# Reading a Helical Interface: A Minibinder Against 6-Pyruvoyl Tetrahydrobiopterin Synthase

The target is 6-pyruvoyl tetrahydrobiopterin synthase from Thermoprotei, and the binder is an 84-residue minibinder.

Target sequence: MKVCVERCFNAAHYMPVRGEVLLHGHTYKLVACVEGDVGKDSMVIDFLVLKDVVEEVIKQFDYSLIIPRRDLGKVSIKGPFKVKYAVVDGEWASTEVLASTICGLVKERLKGVKGVYVRLYETYDSFVECEC

Starting binder, the first parent sequence: GRKRVDPGEAFAAVAKRMSERAFDRAFAKYQDELQDIVEDGEFDPDDPEARRRKEELLRRARAEGDPEGARFINAFFDELKRQQ

The two are predicted to dock like this:
């Protein structure tokens, strides 16, 4: 049995787009699920608990520039605004890397669950799925 | 007086001085407030308001039992001083 919540967040990143590394943004849609057996309280997990964990995790990425760890200190953007950074491990902050990162962060906060499943949309019709 | 600093370079230097897990947790928690203390790439370590805000962050880290967060905050300001 899977119990799922959905949340959107907005972030920018850069990676090759048709041969050029381009800075751009997405409104990501995250579907995060916990897999488990229905307990004596007739639940796998309380939706509100899952919602709170998901909100805590996506807060790190929302309104941020997501960069590979190796690029920390190498990216400078000038303008009349603050730049919030989020760091991931990978050559690029791809949807695959972000989905894997989010899955691990959710599972870390939900100790004792059988598994965490993540679907991450980078556009309305394109997504990555992972399990951890 | 206020002097030119690079907070991004300071964060990168701090990242090399901590485990990745400890850095990621502290960075997620304190990045926003630390950037507010360093306005437009300038910082004056003798500004009483900057000192007060740093001490407030350290008190919060101690109250929450977060020694790695306190280390992160101190290391960040040490790196800003090294740049000057």
């Amino acid at each position: 049995m899977k119990v799922c919540v959905e949340r959107c967040f907005n972030a920018a990143h850069y990676m090759p787009v048709r041969g050029e590394v381009l800075l751009h943004g997405h409104t990501y849609k995250l579907v995060a699920c916990v897999e488990g057996d229905v307990g004596k309280d007739s639940m796998v997990i309380d939706f509100l608990v899952l919602k709170d964990v998901v909100e805590e995790v996506i807060k790190q990425f929302d309104y941020s520039l997501i960069i590979p760890r190796r690029d920390l200190g190498k990216v400078s953007i000038k303008g009349p605004f603050k730049v919030k950074y989020a760091v991931v491990d990978g050559e690029w902050a791809s949807t695959e890397v972000l989905a894997s990162t989010i899955c691990g962060l959710v599972k870390e906060r939900l100790k004792g669950v059988k598994g965490v499943y993540v679907r991450l949309y980078e556009t309305y019709d394109s997504f990555v799925e992972c399990e951890c | 007086g206020r002097k030119r600093v690079d907070p991004g370079e300071a964060f990168a230097a701090v990242a090399k001085r901590m485990s990745e897990r400890a850095f990621d947790r502290a960075f997620a928690k304190y990045q926003d407030e630390l950037q507010d203390i360093v306005e437009d790439g300038e910082f004056d370590p003798d500004d009483p308001e900057a000192r007060r805000r740093k001490e407030e962050l350290l008190r919060r880290a101690r109250a929450e039992g977060d020694p790695e967060g306190a280390r992160f905050i101190n290391a960040f300001f040490d790196e800003l001083k090294r740049q000057q």

The structures and the changes in binding described here are a computational model's predictions; none of them was measured.

## The Arg69 and Lys82 ends of helix 2

The first variant carried two mutations on binder helix 2, Glu20→Arg and Asp36→Ser. Once both were in the sequence, affinity was predicted to be about unchanged, so the parent sequence stayed as it was. Glu20 had packed against target Arg69 and formed a salt bridge with it, while lying close to the like-charged Asp89 of the target. Arg20 reversed the pattern, pairing with Asp89 but sitting near Arg69. At the other end, Asp36 lost its salt bridge to target Lys82, and Ser36 made only slight contact there. Binder Asp32 and Gln35 also lost contacts with Lys82. Gains and losses of charge pairing may have offset each other, though the two mutations were not separated.

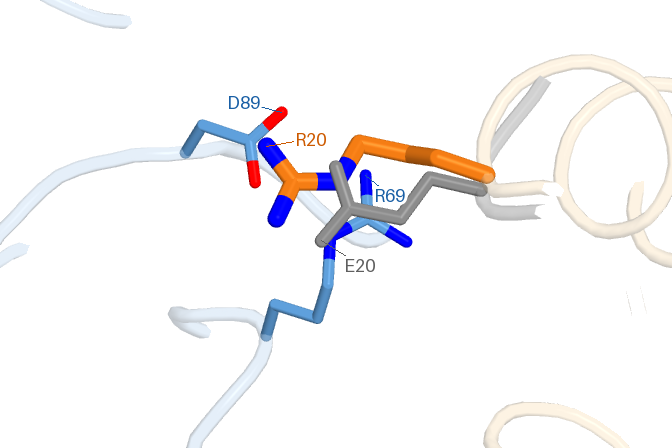
Close-up of Glu20→Arg with target residues Arg69 and Asp89; the old side chain is gray, the new one orange and the target's residues blue. Throughout, dashed lines are the polar contacts of just the one model drawn; the discussion ignores those that don't recur across predictions.

## Helix 1 beside Gly73

The next variant carried Glu9→Leu, on binder helix 1. For this variant, the predicted strength of binding persisted at about the parent's level, and the mutation was not kept. Both Glu9 and Leu9 only grazed target Gly73, a loop residue. Glycine has no side chain to reward either charge or nonpolar bulk, which probably explains the indifference.

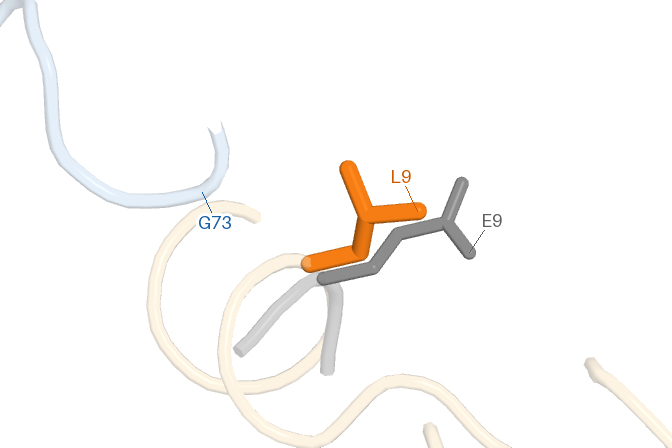
Close-up of Glu9→Leu beside target residue Gly73.

## The lysine-rich edge of helix 2

Two helix 2 mutations came together in the following variant, Arg21→Ala and Asp32→Leu. Versus the parent sequence, the pair was predicted to bind better, and both mutations were carried forward. Arg21 had formed a salt bridge with target Glu108, and Ala21 made no steady contact. Asp32 had formed a salt bridge with Lys82, whereas Leu32 packed against both Lys82 and Lys84. Binder Phe27 also gained packing on target Leu72. Leucine may have used the nonpolar stretches of the lysine side chains, but this variant alone could not say which mutation mattered.

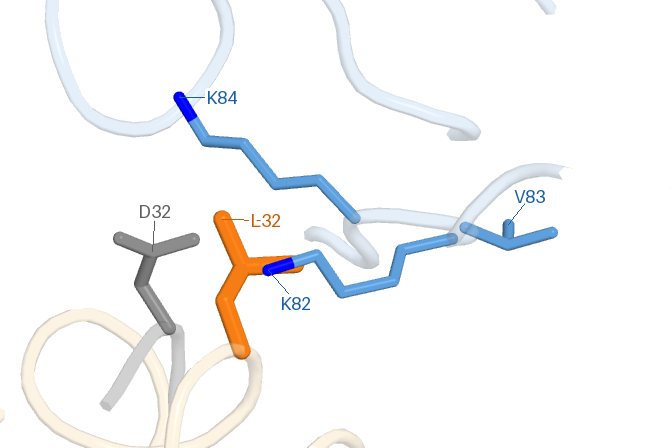
Close-up of Asp32→Leu with target residues Lys82, Val83 and Lys84.

## Around Leu72 and Gly73

Another paired variant joined Ala15→Gly on helix 1 to Phe23→Tyr on helix 2. With both applied to the binder, binding was predicted to go down, and the parent sequence was retained. Ala15 had lightly touched target Leu72, a contact that Gly15 lost. Tyr23 still packed on Leu72, as Phe23 had. The added polar hydroxyl may have suited this nonpolar neighbor less well, but the contacts did not settle which mutation was responsible.

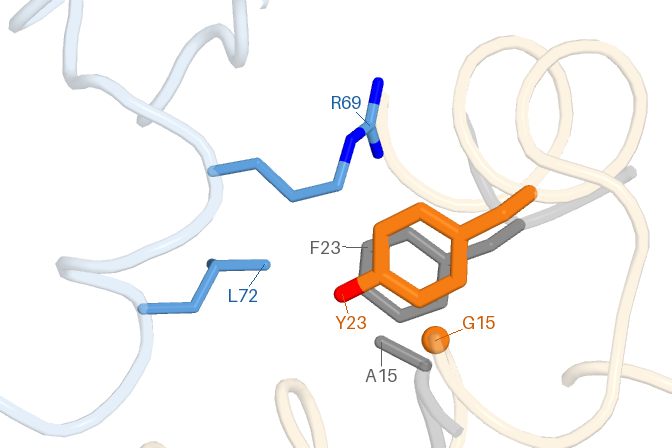
Close-up of Phe23→Tyr and Ala15→Gly with target residues Arg69 and Leu72.

Gly8→Met came next, near the start of helix 1. For the binder carrying it, the association with the target was predicted to be roughly on par with that of the parent sequence, which remained in place. Gly8 had only brushed target Gly73, while Met8 packed on Tyr85. The contacts do not explain why this new packing brought no predicted gain.

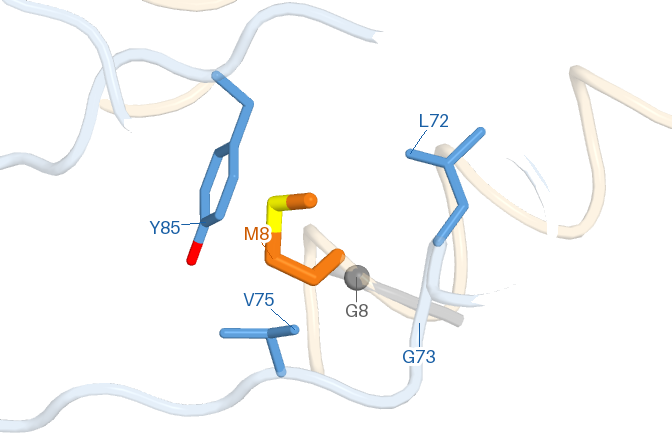
Close-up of Gly8→Met with target residues Leu72, Gly73, Val75 and Tyr85.

## Opposite Arg69, and back to the lysines

Asp24→Trp placed a large aromatic residue on helix 2. Its computed effect on binding was strongly unfavorable, and it was dropped. Asp24 had formed a salt bridge with target Arg69. The model could not place Trp24 with confidence, so its contacts are uncertain. What is certain is that the neutral Trp could not replace the lost negative charge, a likely part of the penalty.

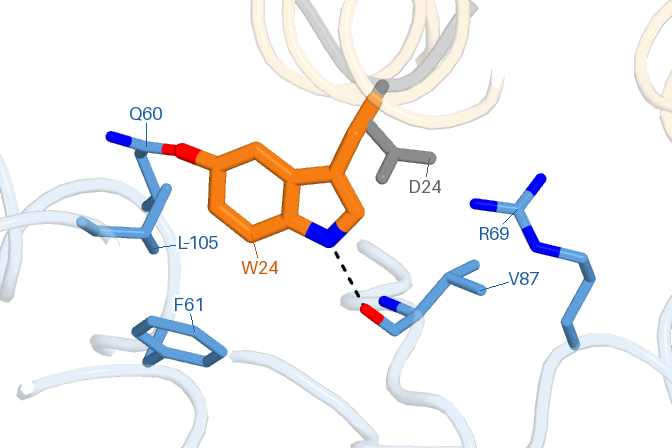
Close-up of Asp24→Trp with target residues Gln60, Phe61, Arg69, Val87 and Leu105.

Leu32→Asn then tested one of the inherited positions by itself. Once Asn32 was in the sequence, affinity was predicted to be far lower, so Leu32 stayed. The leucine had packed on target Lys82 and Lys84, whereas the asparagine only skimmed Lys84. Asn offers neither the nonpolar bulk of Leu nor the negative charge of the original Asp, which may be why it fared so poorly between two lysines.

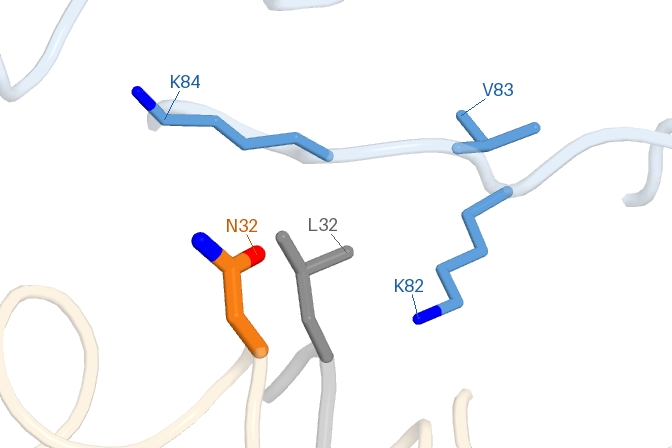
Close-up of Leu32→Asn with target residues Lys82, Val83 and Lys84.

## Helix 4, away from the contact surface

Pro67→Glu changed a residue on binder helix 4. For this variant, the predicted strength of binding held about steady, and the parent sequence was left alone. Neither Pro67 nor Glu67 made a steady contact with the target, so a small effect is unsurprising.

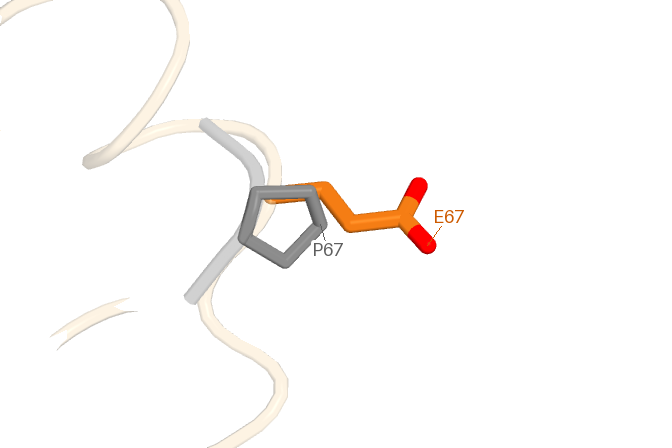
Close-up of Pro67→Glu, with no target residue close enough to be drawn.

## The middle of helix 2

The next variant combined Ala15→Gly on helix 1 with Asp24→Asn on helix 2. Versus the parent sequence, it was predicted to bind worse, and neither mutation was kept. Gly15 again lost the light touch on target Leu72. At position 24, a hydrogen bond to Arg69 replaced the salt bridge. Asn is polar but uncharged, so a weaker pairing with Arg69 may have contributed, although the loss cannot be assigned to either mutation alone.

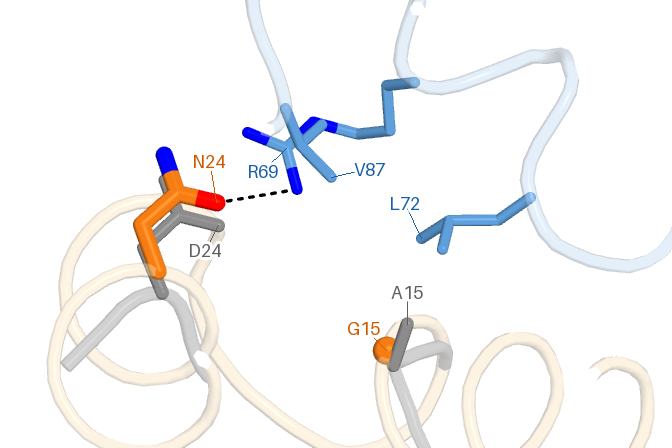
Close-up of Asp24→Asn and Ala15→Gly with target residues Arg69, Leu72 and Val87.

Ala28→Val slightly enlarged a nonpolar side chain facing target Gln60. With this mutation applied, binding was predicted to stay nearly flat, and Ala28 was retained. Ala28 had only touched Gln60, while Val28 packed on it. Nonpolar bulk against a polar glutamine may simply add little.

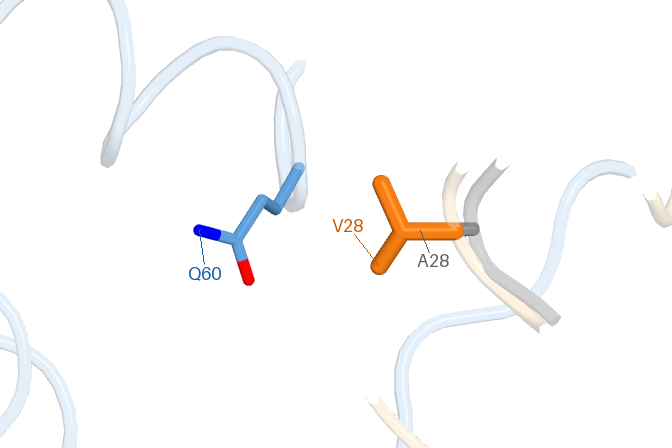
Close-up of Ala28→Val with target residue Gln60.

Asp24→Ile returned to the residue opposite Arg69, this time unaccompanied. For the binder carrying it, the association with the target was predicted to be heavily disfavored relative to the parent sequence, which was kept. The salt bridge gave way to faint contacts with Gln60, Arg69 and Val87. Elsewhere, binder Glu20 gained packing on Asp89 and Arg25 a salt bridge with Glu108, while Phe27 lost its packing on Leu72. The new contacts evidently did not compensate in the model, and the missing negative charge is again a plausible reason.

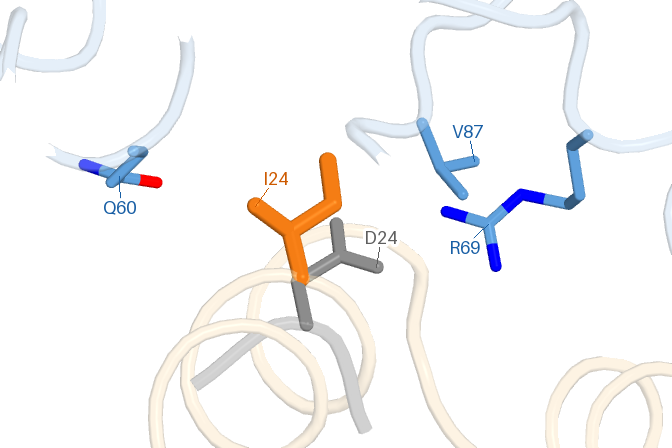
Close-up of Asp24→Ile with target residues Gln60, Arg69 and Val87.

## The Tyr85 strand and its surroundings

Gln31→Tyr altered a helix 2 residue facing a target strand. Its computed effect on binding was severely unfavorable, and Gln31 was kept. The glutamine had packed on Lys84 and Tyr85, and its side chain had hydrogen-bonded to the backbone of Tyr85. Tyr31 had no confidently modelled position. A bulkier aromatic side chain may not have fitted where the smaller glutamine did.

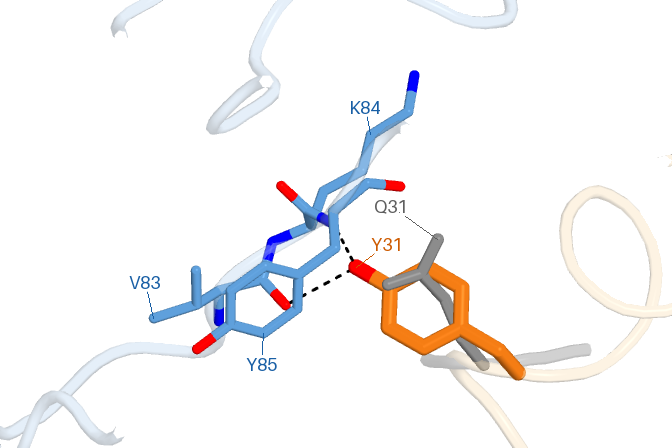
Close-up of Gln31→Tyr with target residues Val83, Lys84 and Tyr85.

Glu20→Phe revisited the position near Arg69 and Asp89. Once Phe20 was in the sequence, affinity was predicted to be about unchanged, and Glu20 remained. Phe20 packed on both target residues but gave up the salt bridge to Arg69. It also removed the like charge near Asp89, so the electrostatic loss and gain may have roughly cancelled.

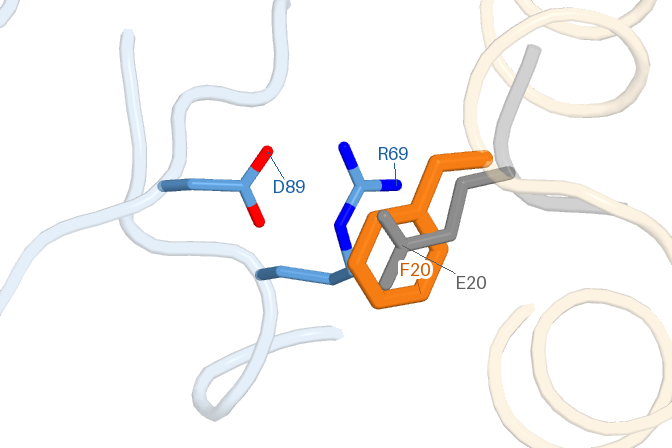
Close-up of Glu20→Phe with target residues Arg69 and Asp89.

Phe27→Leu exchanged an aromatic side chain on helix 2 for a smaller nonpolar one. For this variant, the predicted strength of binding grew, and Leu27 entered the parent sequence. Phe27 had packed on Leu72, Tyr85 and Val87, and Leu27 kept only Tyr85. Meanwhile, binder Phe11 on helix 1 gained packing on Tyr85. The smaller leucine may have left room for that second nonpolar partner.

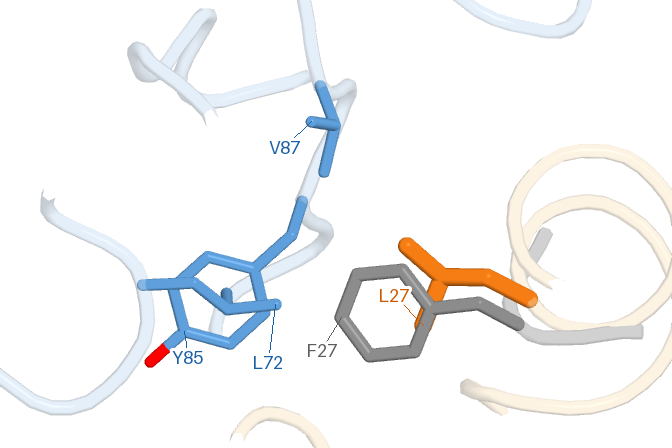
Close-up of Phe27→Leu with target residues Leu72, Tyr85 and Val87.

The next variant paired Asp6→Leu, in a binder loop, with Gln31→Arg on helix 2. Versus the parent sequence, it was predicted to bind far worse, and both mutations were discarded. Asp6 had made slight contact with target Ser76, and Gln31 had kept its packing and its hydrogen bond to the Tyr85 backbone. Neither new side chain was placed with confidence. Arg31 brought positive charge near Lys84, a possible source of repulsion, but the pair was not separated.

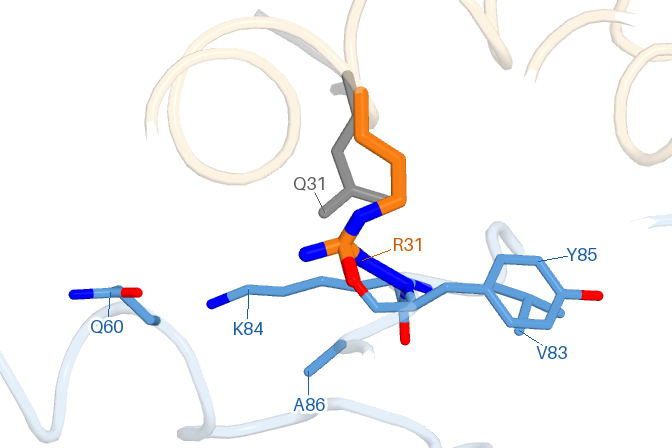
Close-up of Gln31→Arg with target residues Gln60, Val83, Lys84, Tyr85 and Ala86.

## The loop near Ser76 and the Arg69 end

Asp6→Gln changed the loop residue alone. With Gln6 applied to the binder, binding was predicted to stay about flat, and Asp6 was retained. Both side chains made only marginal contact with Ser76, although binder Glu9 gained packing on Gly73. So slight a contact probably gave the change of charge little to act on.

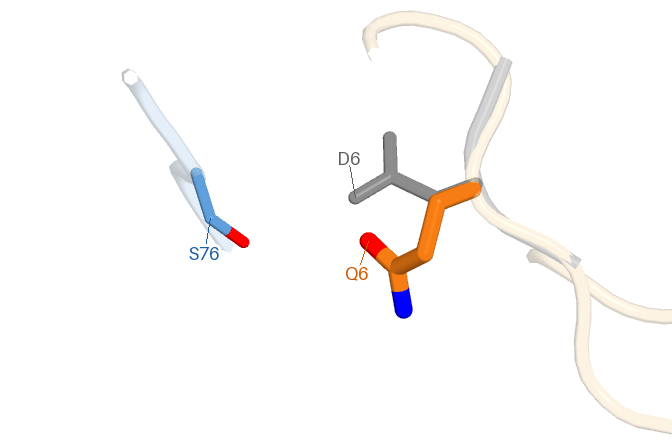
Close-up of Asp6→Gln with target residue Ser76.

Glu20→Pro placed proline at the helix 2 position near Arg69. For the binder carrying it, the association with the target was predicted to be favored over the parent sequence, and Pro20 was carried forward. The packing and salt bridge with Arg69 were reduced to a light touch, and the like charge near Asp89 disappeared. Phe20 had removed that charge too without a predicted gain, so the contacts do not explain this result.

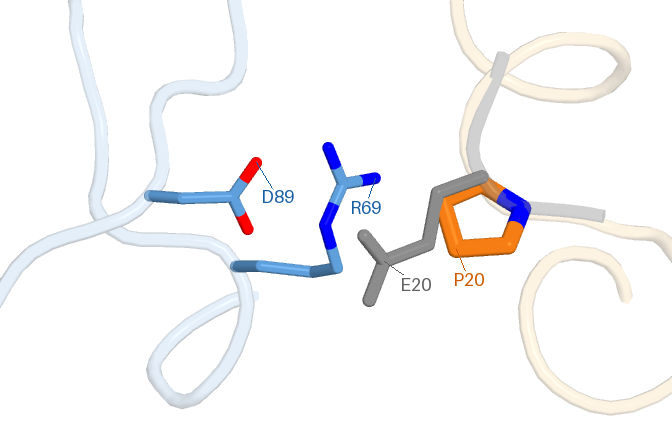
Close-up of Glu20→Pro with target residues Arg69 and Asp89.

## The final complex

The best design overall was the last parent sequence, carrying Glu20→Pro, Arg21→Ala, Phe27→Leu and Asp32→Leu. It was predicted to bind far better than the starting binder, with a confidently modelled interface.

Final binder sequence: GRKRVDPGEAFAAVAKRMSPAAFDRALAKYQLELQDIVEDGEFDPDDPEARRRKEELLRRARAEGDPEGARFINAFFDELKRQQ

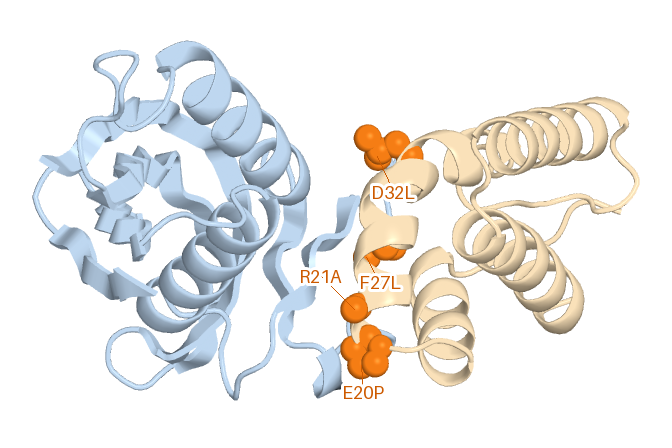
The whole final complex, with the target pale blue, the binder pale orange and the side chains that differ from the start shown as orange spheres.

## What this target wants from a binder

The predictions favor an interface carried mainly by helix 2, with support from helix 1. Position 24 should keep a negatively charged Asp for target Arg69: Trp and Ile were each predicted to be far worse, and Asn was worse in company with Ala15→Gly. Position 31 favors Gln, which packs on Lys84 and Tyr85 while its side chain hydrogen-bonds to the Tyr85 backbone. Tyr was strongly disfavored there, and Arg may be too, though it was tried only alongside Asp6→Leu.

Position 32 favors nonpolar Leu against Lys82 and Lys84, and Asn is best avoided. Leu's advantage over the original Asp is less certain, because it arrived with Arg21→Ala. In the final model, the backbone of Leu32 also hydrogen-bonds to Lys82. Nearby, Gln35 packs on Lys82 and its side chain hydrogen-bonds to the Val83 backbone, while Asp36 forms a salt bridge with Lys82. Neither residue was tested alone.

Around Leu72 and Tyr85, the predictions favor modest nonpolar side chains: Ala12 and Phe23 on Leu72, and Phe11 and Leu27 on Tyr85. Leu was preferred to the larger Phe at position 27. Replacing Phe23 with Tyr or Ala15 with Gly is doubtful, since each appeared only in paired variants that were predicted to be worse.

Position 20 tolerates Glu or Phe and favors Pro, for reasons the contacts leave open. Positions 6, 8, 9, 28 and 67 accepted the single mutations tried with little predicted change. The broader lesson is that added contact is not always added affinity: here the predictions reward matching charge, size and polarity at a few central positions more than filling the edges.